The target is NmrA-like family domain-containing protein 1 from Rotaria socialis.

Target sequence: MKPVIVVVGATDQQGGSVINALINSNKWTVRGLSRNISSEGSQKLIANGVQIISCNIDCFDECVEAFKDAYGVFAMTNYWECGMTKEYEQGMNMVNAAKQQGVRHFIWSSLPDTKAISTVV

Starting minibinder: QNYEAGGTLRFFIFDPDDPDSEYEVFEFRYFPKEKKLVIRTPSGYEKVFPSYADNMSELLDEILEMIDELDIEDPAKLKKAVKKAKEIFFDN

Co-folded model of the target and the binder:
Amino acid sequence: MKPVIVVVGATDQQGGSVINALINSNKWTVRGLSRNISSEGSQKLIANGVQIISCNIDCFDECVEAFKDAYGVFAMTNYWECGMTKEYEQGMNMVNAAKQQGVRHFIWSSLPDTKAISTVV
Amino acid sequence: QNYEAGGTLRFFIFDPDDPDSEYEVFEFRYFPKEKKLVIRTPSGYEKVFPSYADNMSELLDEILEMIDELDIEDPAKLKKAVKKAKEIFFDN
């Protein structure tokens, strides 16, 4: 079995790029997380053969289940969409879930919304 | 993709031999338009570096060169984590 890499934020630009790189390398089992599987972004990934599962990263227990048997996790969050306090809580849920599940490689990328950056100095 | 917008990249260093131990966090705030990288160590110190990377893979290469300039306990551990992340997520 190929080792499992979890990508949080699978429908965002950076998450999508990471997923494409992982798939093209053909070394990994890719598990994409989405809060809304019905979204256009999630459906496009599913149509391309990417495994997408539902996960609410505000919920610690869902993070733990989503990271089960994961070798690595690349997590992307958007500061502007959730605000600083909620993003921190999401990050703490994920890092603690990754630690509990024995994840070997955990990287968290926090990206600003480019539209919000242009309007908020 | 939108590398020029910048962002924050956090590496969480776990001790696999002691699952109850605290993890270490290294924070890399990158500002491509300003050609700047700010590294925050687990102790809370920040150090500013010039950065000329045009993508995440190049940024990780720059970070690898900068680790010895950080005043940290185990630079080899951070180097290993950064090299592995580049291999897994960014090096195809």

All structures and outcomes here are computed predictions, and real binding may differ.

## Round 1

The model predicts greatly impaired binding for L9A/E22F/Y23Q/F90V. In the starting binder, Leu9 rests on the target's Ile107 and Ser109, Tyr23 on Val95, and Phe90 on Val18 and Phe74, while Glu22 grazes Lys99. The variant cannot be placed reliably, perhaps because so much hydrophobic surface goes at once.

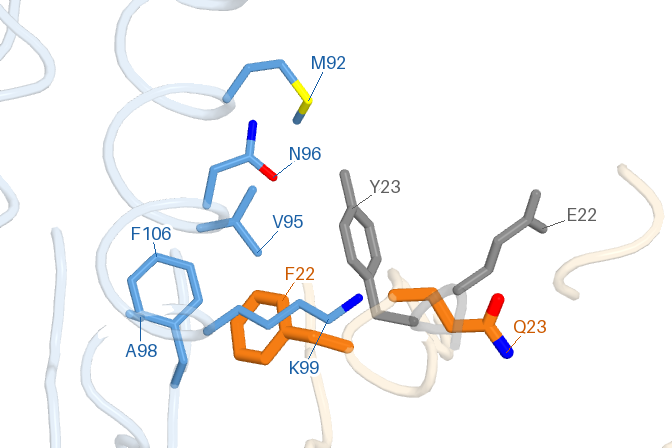
E22F/Y23Q laid onto the earlier pose near target Val95 and Lys99, with old side chains gray, new ones orange and target residues blue. Only one of the repeated predictions is pictured each time, with dashes for its possible hydrogen bonds; a bond that most other predictions lack is treated as absent in the text.

## Round 2

Against the starting design, F11V/P19E/S21D/I88G likely wins on binding. The pose shifts: Gly88 leaves the target's Ile5, Trp28 and His105 and skims Val18, Ala21 and their neighbors. Val11 leaves Ile107, positions 19 and 21 lose backbone hydrogen bonds to Lys99, and binder Phe14 gains one to Arg104. No swap can be credited alone, and all four carry forward.

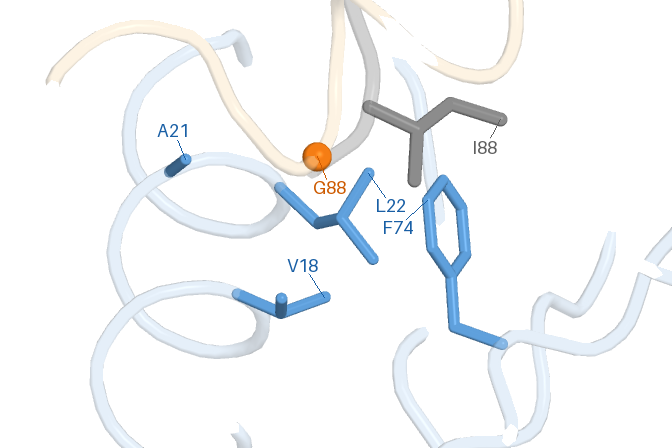
I88G, with the old binder laid onto the new pose, near target Val18, Ala21, Leu22 and Phe74.

## Round 3

For R10E/F14H/K84E/F89Y, predicted binding deteriorates sharply. Binder Glu10 keeps its hold on the target's Trp108, and Glu84 adds hydrogen bonds to Tyr71 and His105. But His14 abandons the largely hydrophobic patch of Val95, Ala98, Lys99, Val103 and Phe106, and Tyr89 loses Gln14 and Phe74. The lost packing may outweigh the polar gains.

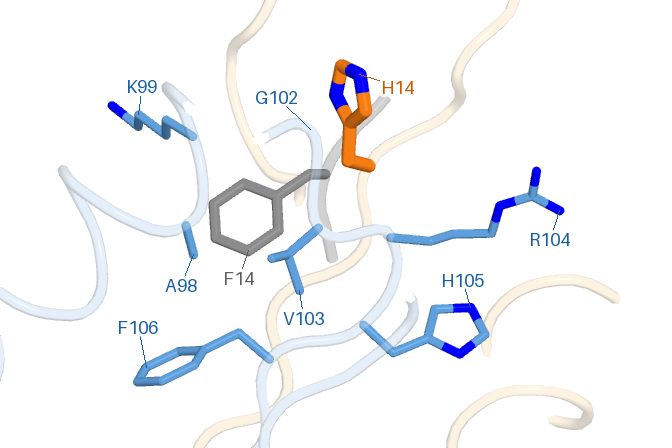
F14H near target Ala98, Lys99, Arg104 and Phe106.

## Round 4

The computed effect of G6V/F12L/F31Q/A81T is strongly negative. The pose moves, and binder Thr81 gains a hydrogen bond to the target's His105. However, Leu12 misses Trp108, which Phe12 reached, while Val6 and Gln31 lose touch with Pro112 and Ile117, respectively.

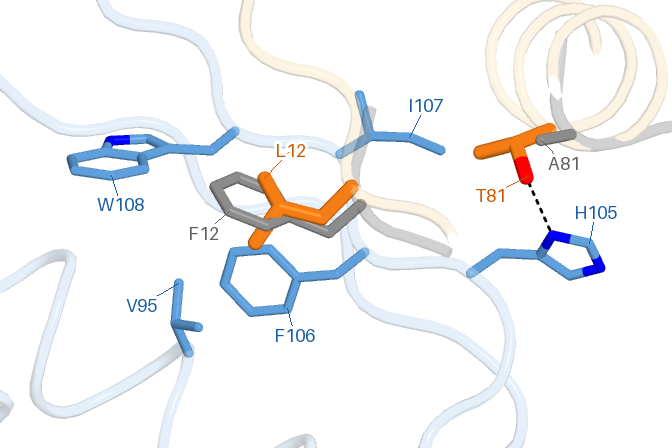
F12L/A81T near target Val95, His105, Phe106 and Trp108.

## Round 5

With R10E/F14V/Y23K/E87R, predicted affinity falls steeply, and no trustworthy pose emerges. The swaps remove both binder rings resting on the target's Val95 and reverse two charges, including that of Glu87, which formed a salt bridge with target Lys27. Any of these could contribute.

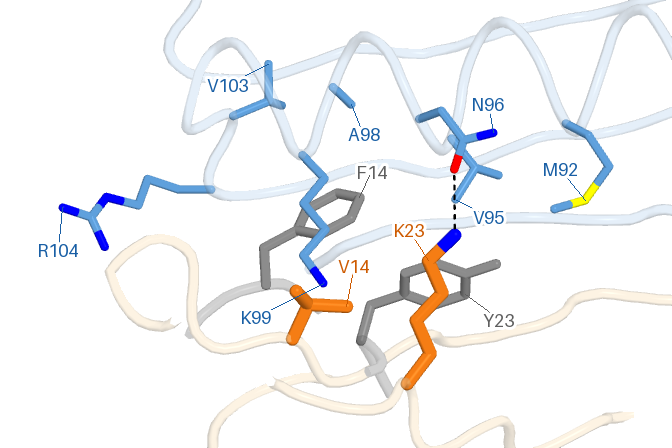
F14V/Y23K near target Val95, Ala98 and Lys99.

## Round 6

Carrying E87H, the modelled complex appears far less stable than with the best design so far. Glu87, on the binder's second helix, paired with the target's Lys27 and both hydrogen-bonded to and leaned on Trp28. Histidine keeps none of this, suggesting that the acid helps anchor the helix.

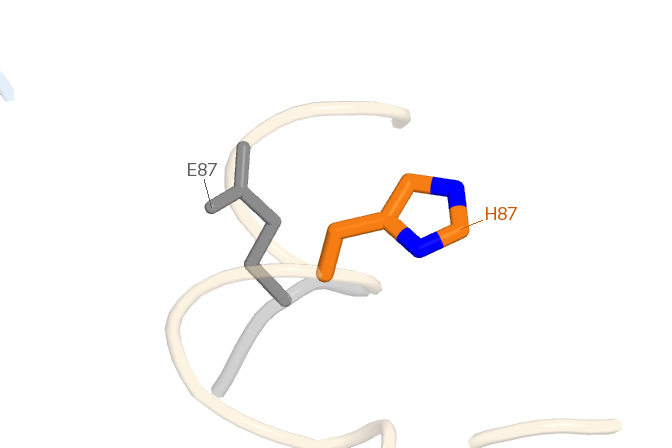
E87H, with the old binder laid onto the new pose and no target residue close enough to draw.

## Round 7

Predicted binding is severely impaired by L9A/F14Y/D21V/F89R. Binder Leu9 lay against the target's Ser109, Phe14 on the Phe106 patch, Asp21 near Lys99, and Phe89 against Gln14, Val18 and Phe74. Arginine seems ill suited to that last, greasy site, but without a reliable pose the cause stays open.

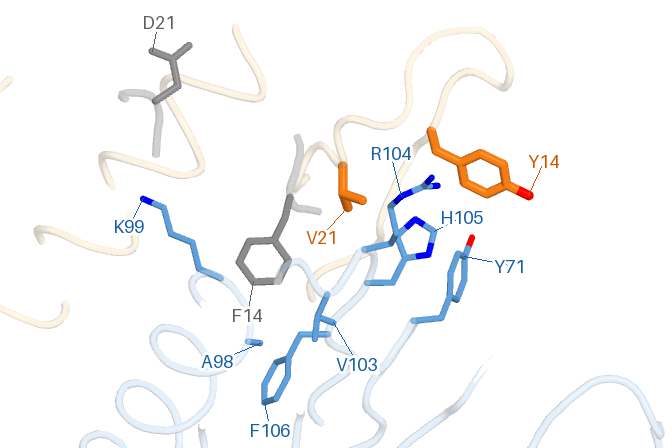
F14Y/D21V laid onto the earlier pose near target Lys99, Val103 and Phe106.

## Round 8

F31Y likely ties with the best design so far on binding. Phe31, on the binder's second strand, touched the target's Ile117, whereas tyrosine makes no lasting contact. That contact seems dispensable, though the swap is not kept.

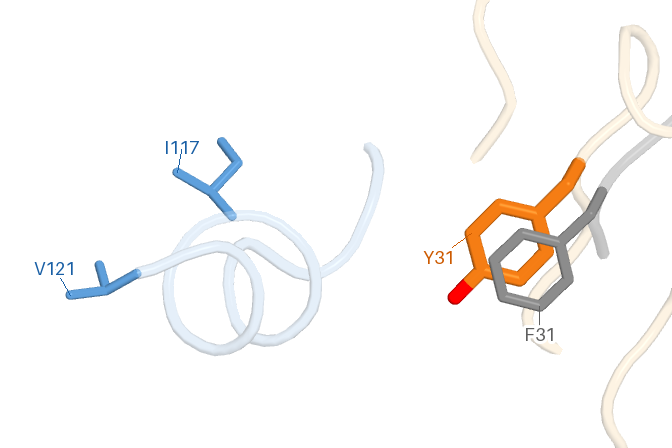
F31Y near target Ile117 and Val121.

## Round 9

With F12S, binding probably deteriorates badly. Binder Phe12 pairs its backbone with the target's Phe106 and sets its ring against Val95, Phe106 and Trp108. Small, polar serine cannot cover that surface, which may be why no credible pose remains.

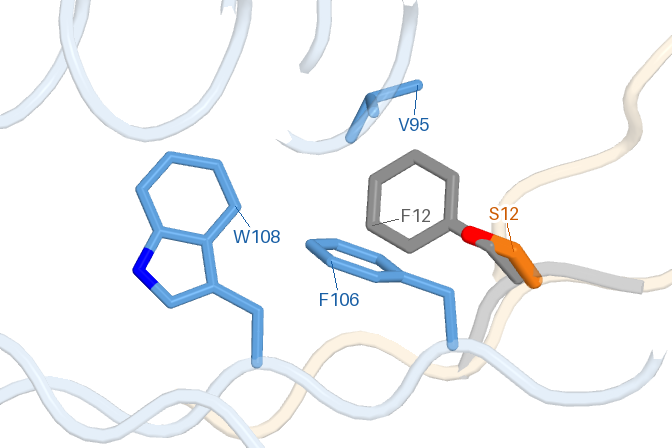
F12S near target Val95, Phe106 and Trp108.

## Round 10

The predicted effect of T8S is strongly negative. Either binder residue makes the backbone hydrogen bond to the target's Ser110, and the distant Glu87 slips off target Trp28. The contacts hardly explain the loss, though threonine's greater preference for strands may matter.

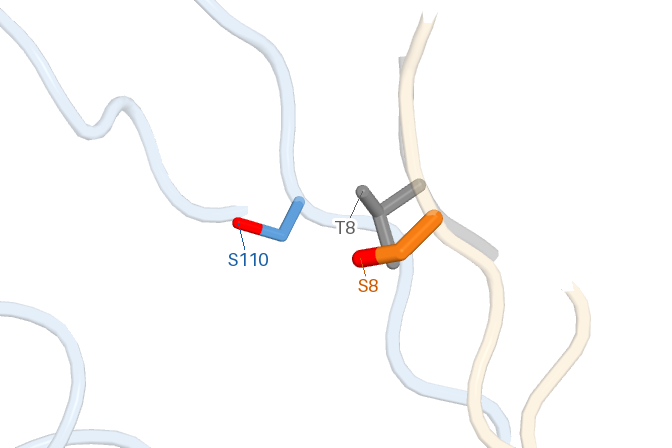
T8S beside target Ser110.

## Round 11

For F14W, predicted affinity rises above the best design so far, and the swap is kept. In this binder loop, tryptophan retains the target's Ala98, Lys99, Val103 and Phe106 but lets go of Val95. It trades the backbone bond to Arg104 for a hydrogen bond to Val103's backbone. Indole, a broad ring with a donor NH, plausibly suits a hydrophobic patch edged by exposed backbone.

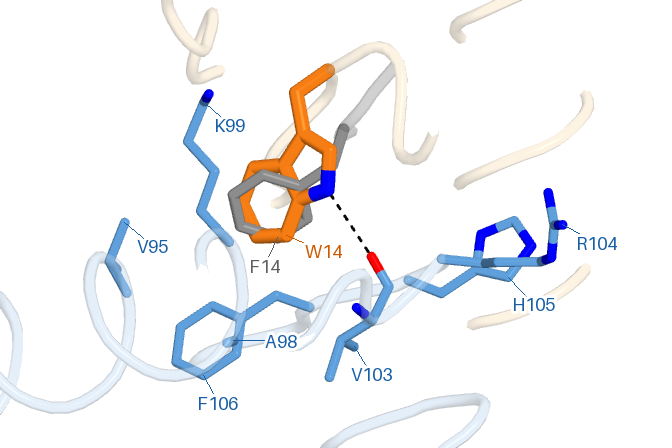
F14W near target Ala98, Lys99, Val103 and Phe106.

## Round 12

With F12I, the complex is expected to be much less stable. Binder Ile12 keeps the backbone pairing and its contacts with the target's Val95 and Phe106 but, like leucine earlier, misses Trp108. Hydrophobicity alone seems insufficient without the ring's reach.

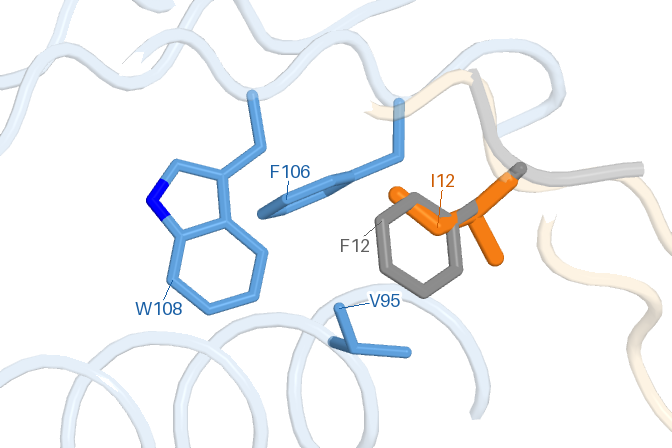
F12I near target Val95, Phe106 and Trp108.

## Round 13

The model predicts heavily impaired binding for F89Y. Binder Tyr89 still meets the target's Val18 and Phe74 but loses Gln14. The only addition is a hydroxyl, which may be costly to accommodate in this mostly nonpolar site.

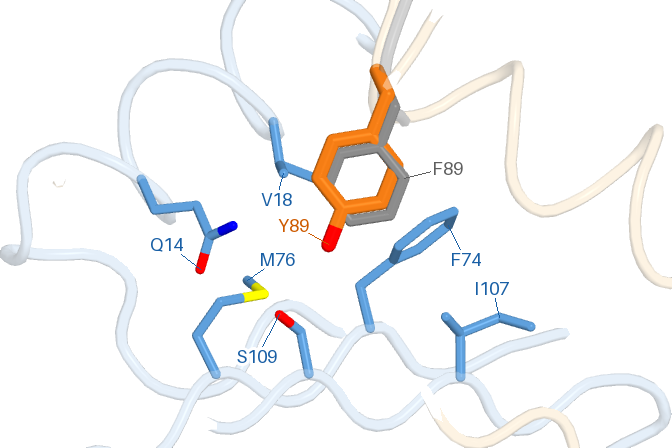
F89Y near target Gln14, Val18 and Phe74.

## Round 14

R10D likely loses on binding by a wide margin. Binder Arg10 now lies along the target's Trp108 and hydrogen-bonds to Ser110, whereas short aspartate keeps only the backbone bond to Trp108. Length probably matters, and an acid may also be unwelcome near target Asp113.

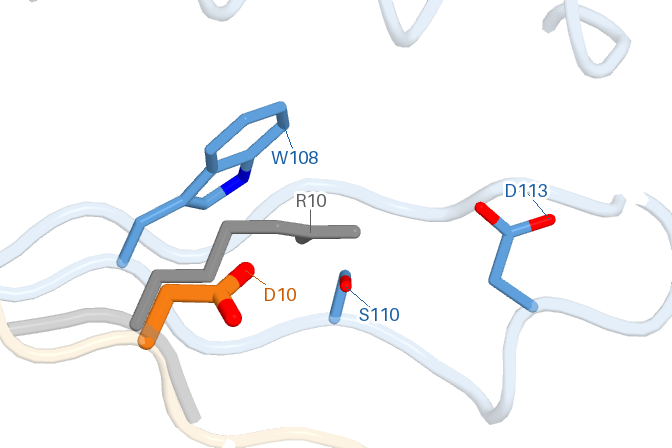
R10D near target Trp108, Ser110 and Asp113.

## Round 15

For D21H, predicted binding worsens drastically, leaving no dependable pose. In the best design so far, binder Asp21 has a backbone hydrogen bond with the target's Lys99, which does not itself explain the side-chain preference. Small polar residues, such as aspartate or the original serine, may shape this loop better.

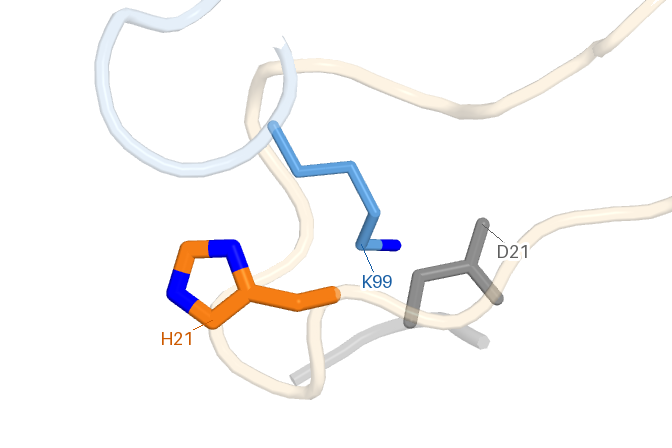
D21H near target Lys99.

## Round 16

The modelled effect of L9K/P16V/E46Y/A85V is severely negative, with no convincing placement. Binder Leu9 and Ala85 both touched the target's Ile107, Pro16 rested on Arg104, and Glu46 had no steady partner. Charge or crowding beside Ile107 could be responsible, but no swap is isolated.

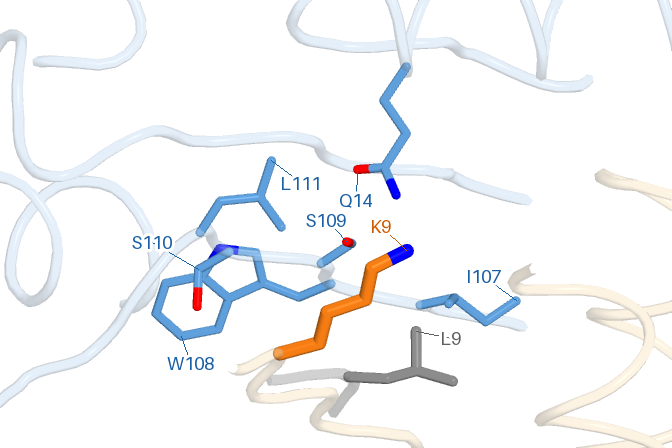
L9K laid onto the earlier pose near target Ile107 and Ser109.

## Round 17

With A5T/D20G/K36Y/F89Y, computed affinity drops sharply. Binder Thr5 still brushes the target's Pro112, Gly20 gains a backbone bond to Lys99 as Asp21 loses its own, and Tyr36 reaches Ile117. Tyr89 again loses Gln14, and since it was damaging alone, it may account for the result.

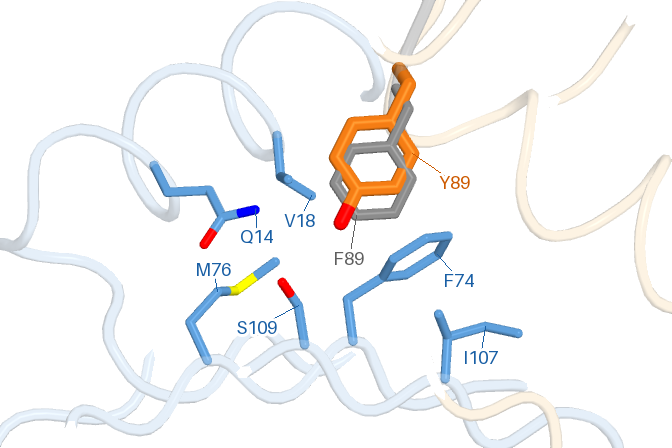
F89Y near target Gln14, Val18 and Phe74.

## Round 18

Carrying G88D, the predicted complex appears far less stable. Binder Gly88 skimmed the target's Val18, Ala21 and Leu22. Aspartate instead lies against Trp28, and neighboring binder Glu87 loses both Trp28 and its salt bridge to Lys27. Having no side chain here may let the helix seat better.

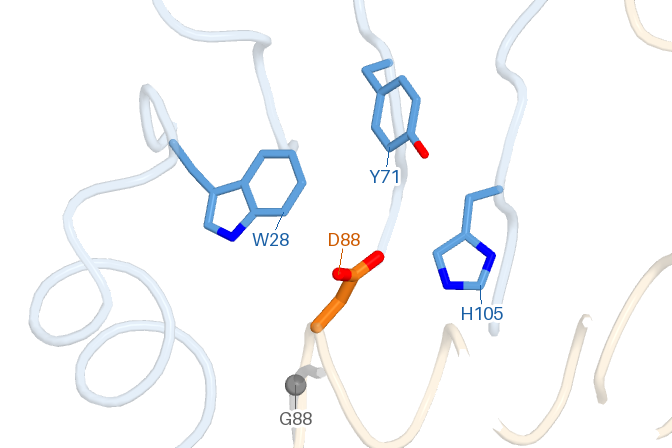
G88D, with the old binder laid onto the new pose, near target Trp28, Tyr71 and His105.

## Round 19

The model predicts impaired binding for R10Q/R40Q/E87Q/F90H. Binder Gln10 and Gln87 stay on the target's Trp108 and Trp28 but lose the Ser110 hydrogen bond and Lys27 salt bridge, respectively. His90 settles against Ala21, and position 40 remains without a partner. The retained packing may explain why the loss is milder than with R10D or E87H.

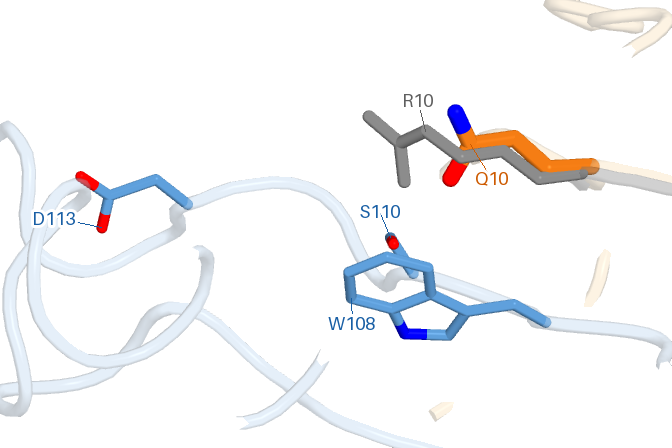
R10Q near target Trp108, Ser110 and Asp113.

## What this target wants

The best design overall comes from round 11 and carries F11V/F14W/P19E/S21D/I88G. It is predicted to bind far better than the start, with a confidently modelled interface.

Final sequence: QNYEAGGTLRVFIWDPDDEDDEYEVFEFRYFPKEKKLVIRTPSGYEKVFPSYADNMSELLDEILEMIDELDIEDPAKLKKAVKKAKEGFFDN

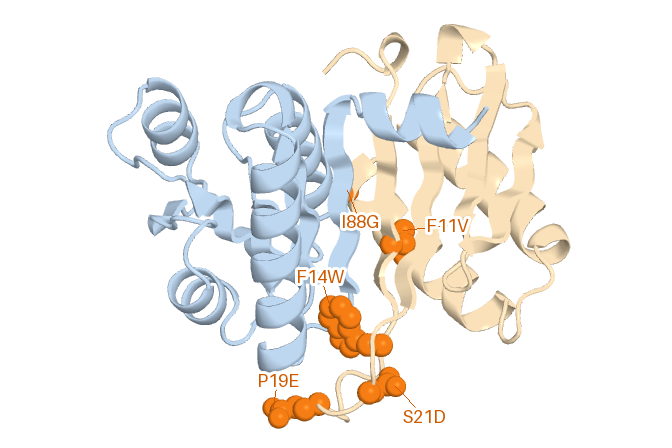
The final complex, with the target pale blue, the binder pale orange and side chains that differ from the start as orange spheres.

The predictions favor a binder strand that pairs with the target's Phe106 to Ser110. Along it, they prefer threonine at 8, arginine at 10 over Trp108, and phenylalanine at 12 spanning Val95, Phe106 and Trp108. The following loop does best with tryptophan at 14 and a small polar residue at 21, near target Lys99.

On the binder's second helix, they favor glutamate at 87 for the target's Lys27 and Trp28, and phenylalanine at 89 against Val18 and Phe74. Glycine at 88 also fares best, although it arrived with other swaps.

They disfavor shortening position 10, losing the ring at 12, removing the charge at 87, or placing an acid at 88 or a hydroxyl at 89. New contacts elsewhere do not appear to make up for disturbing these anchors.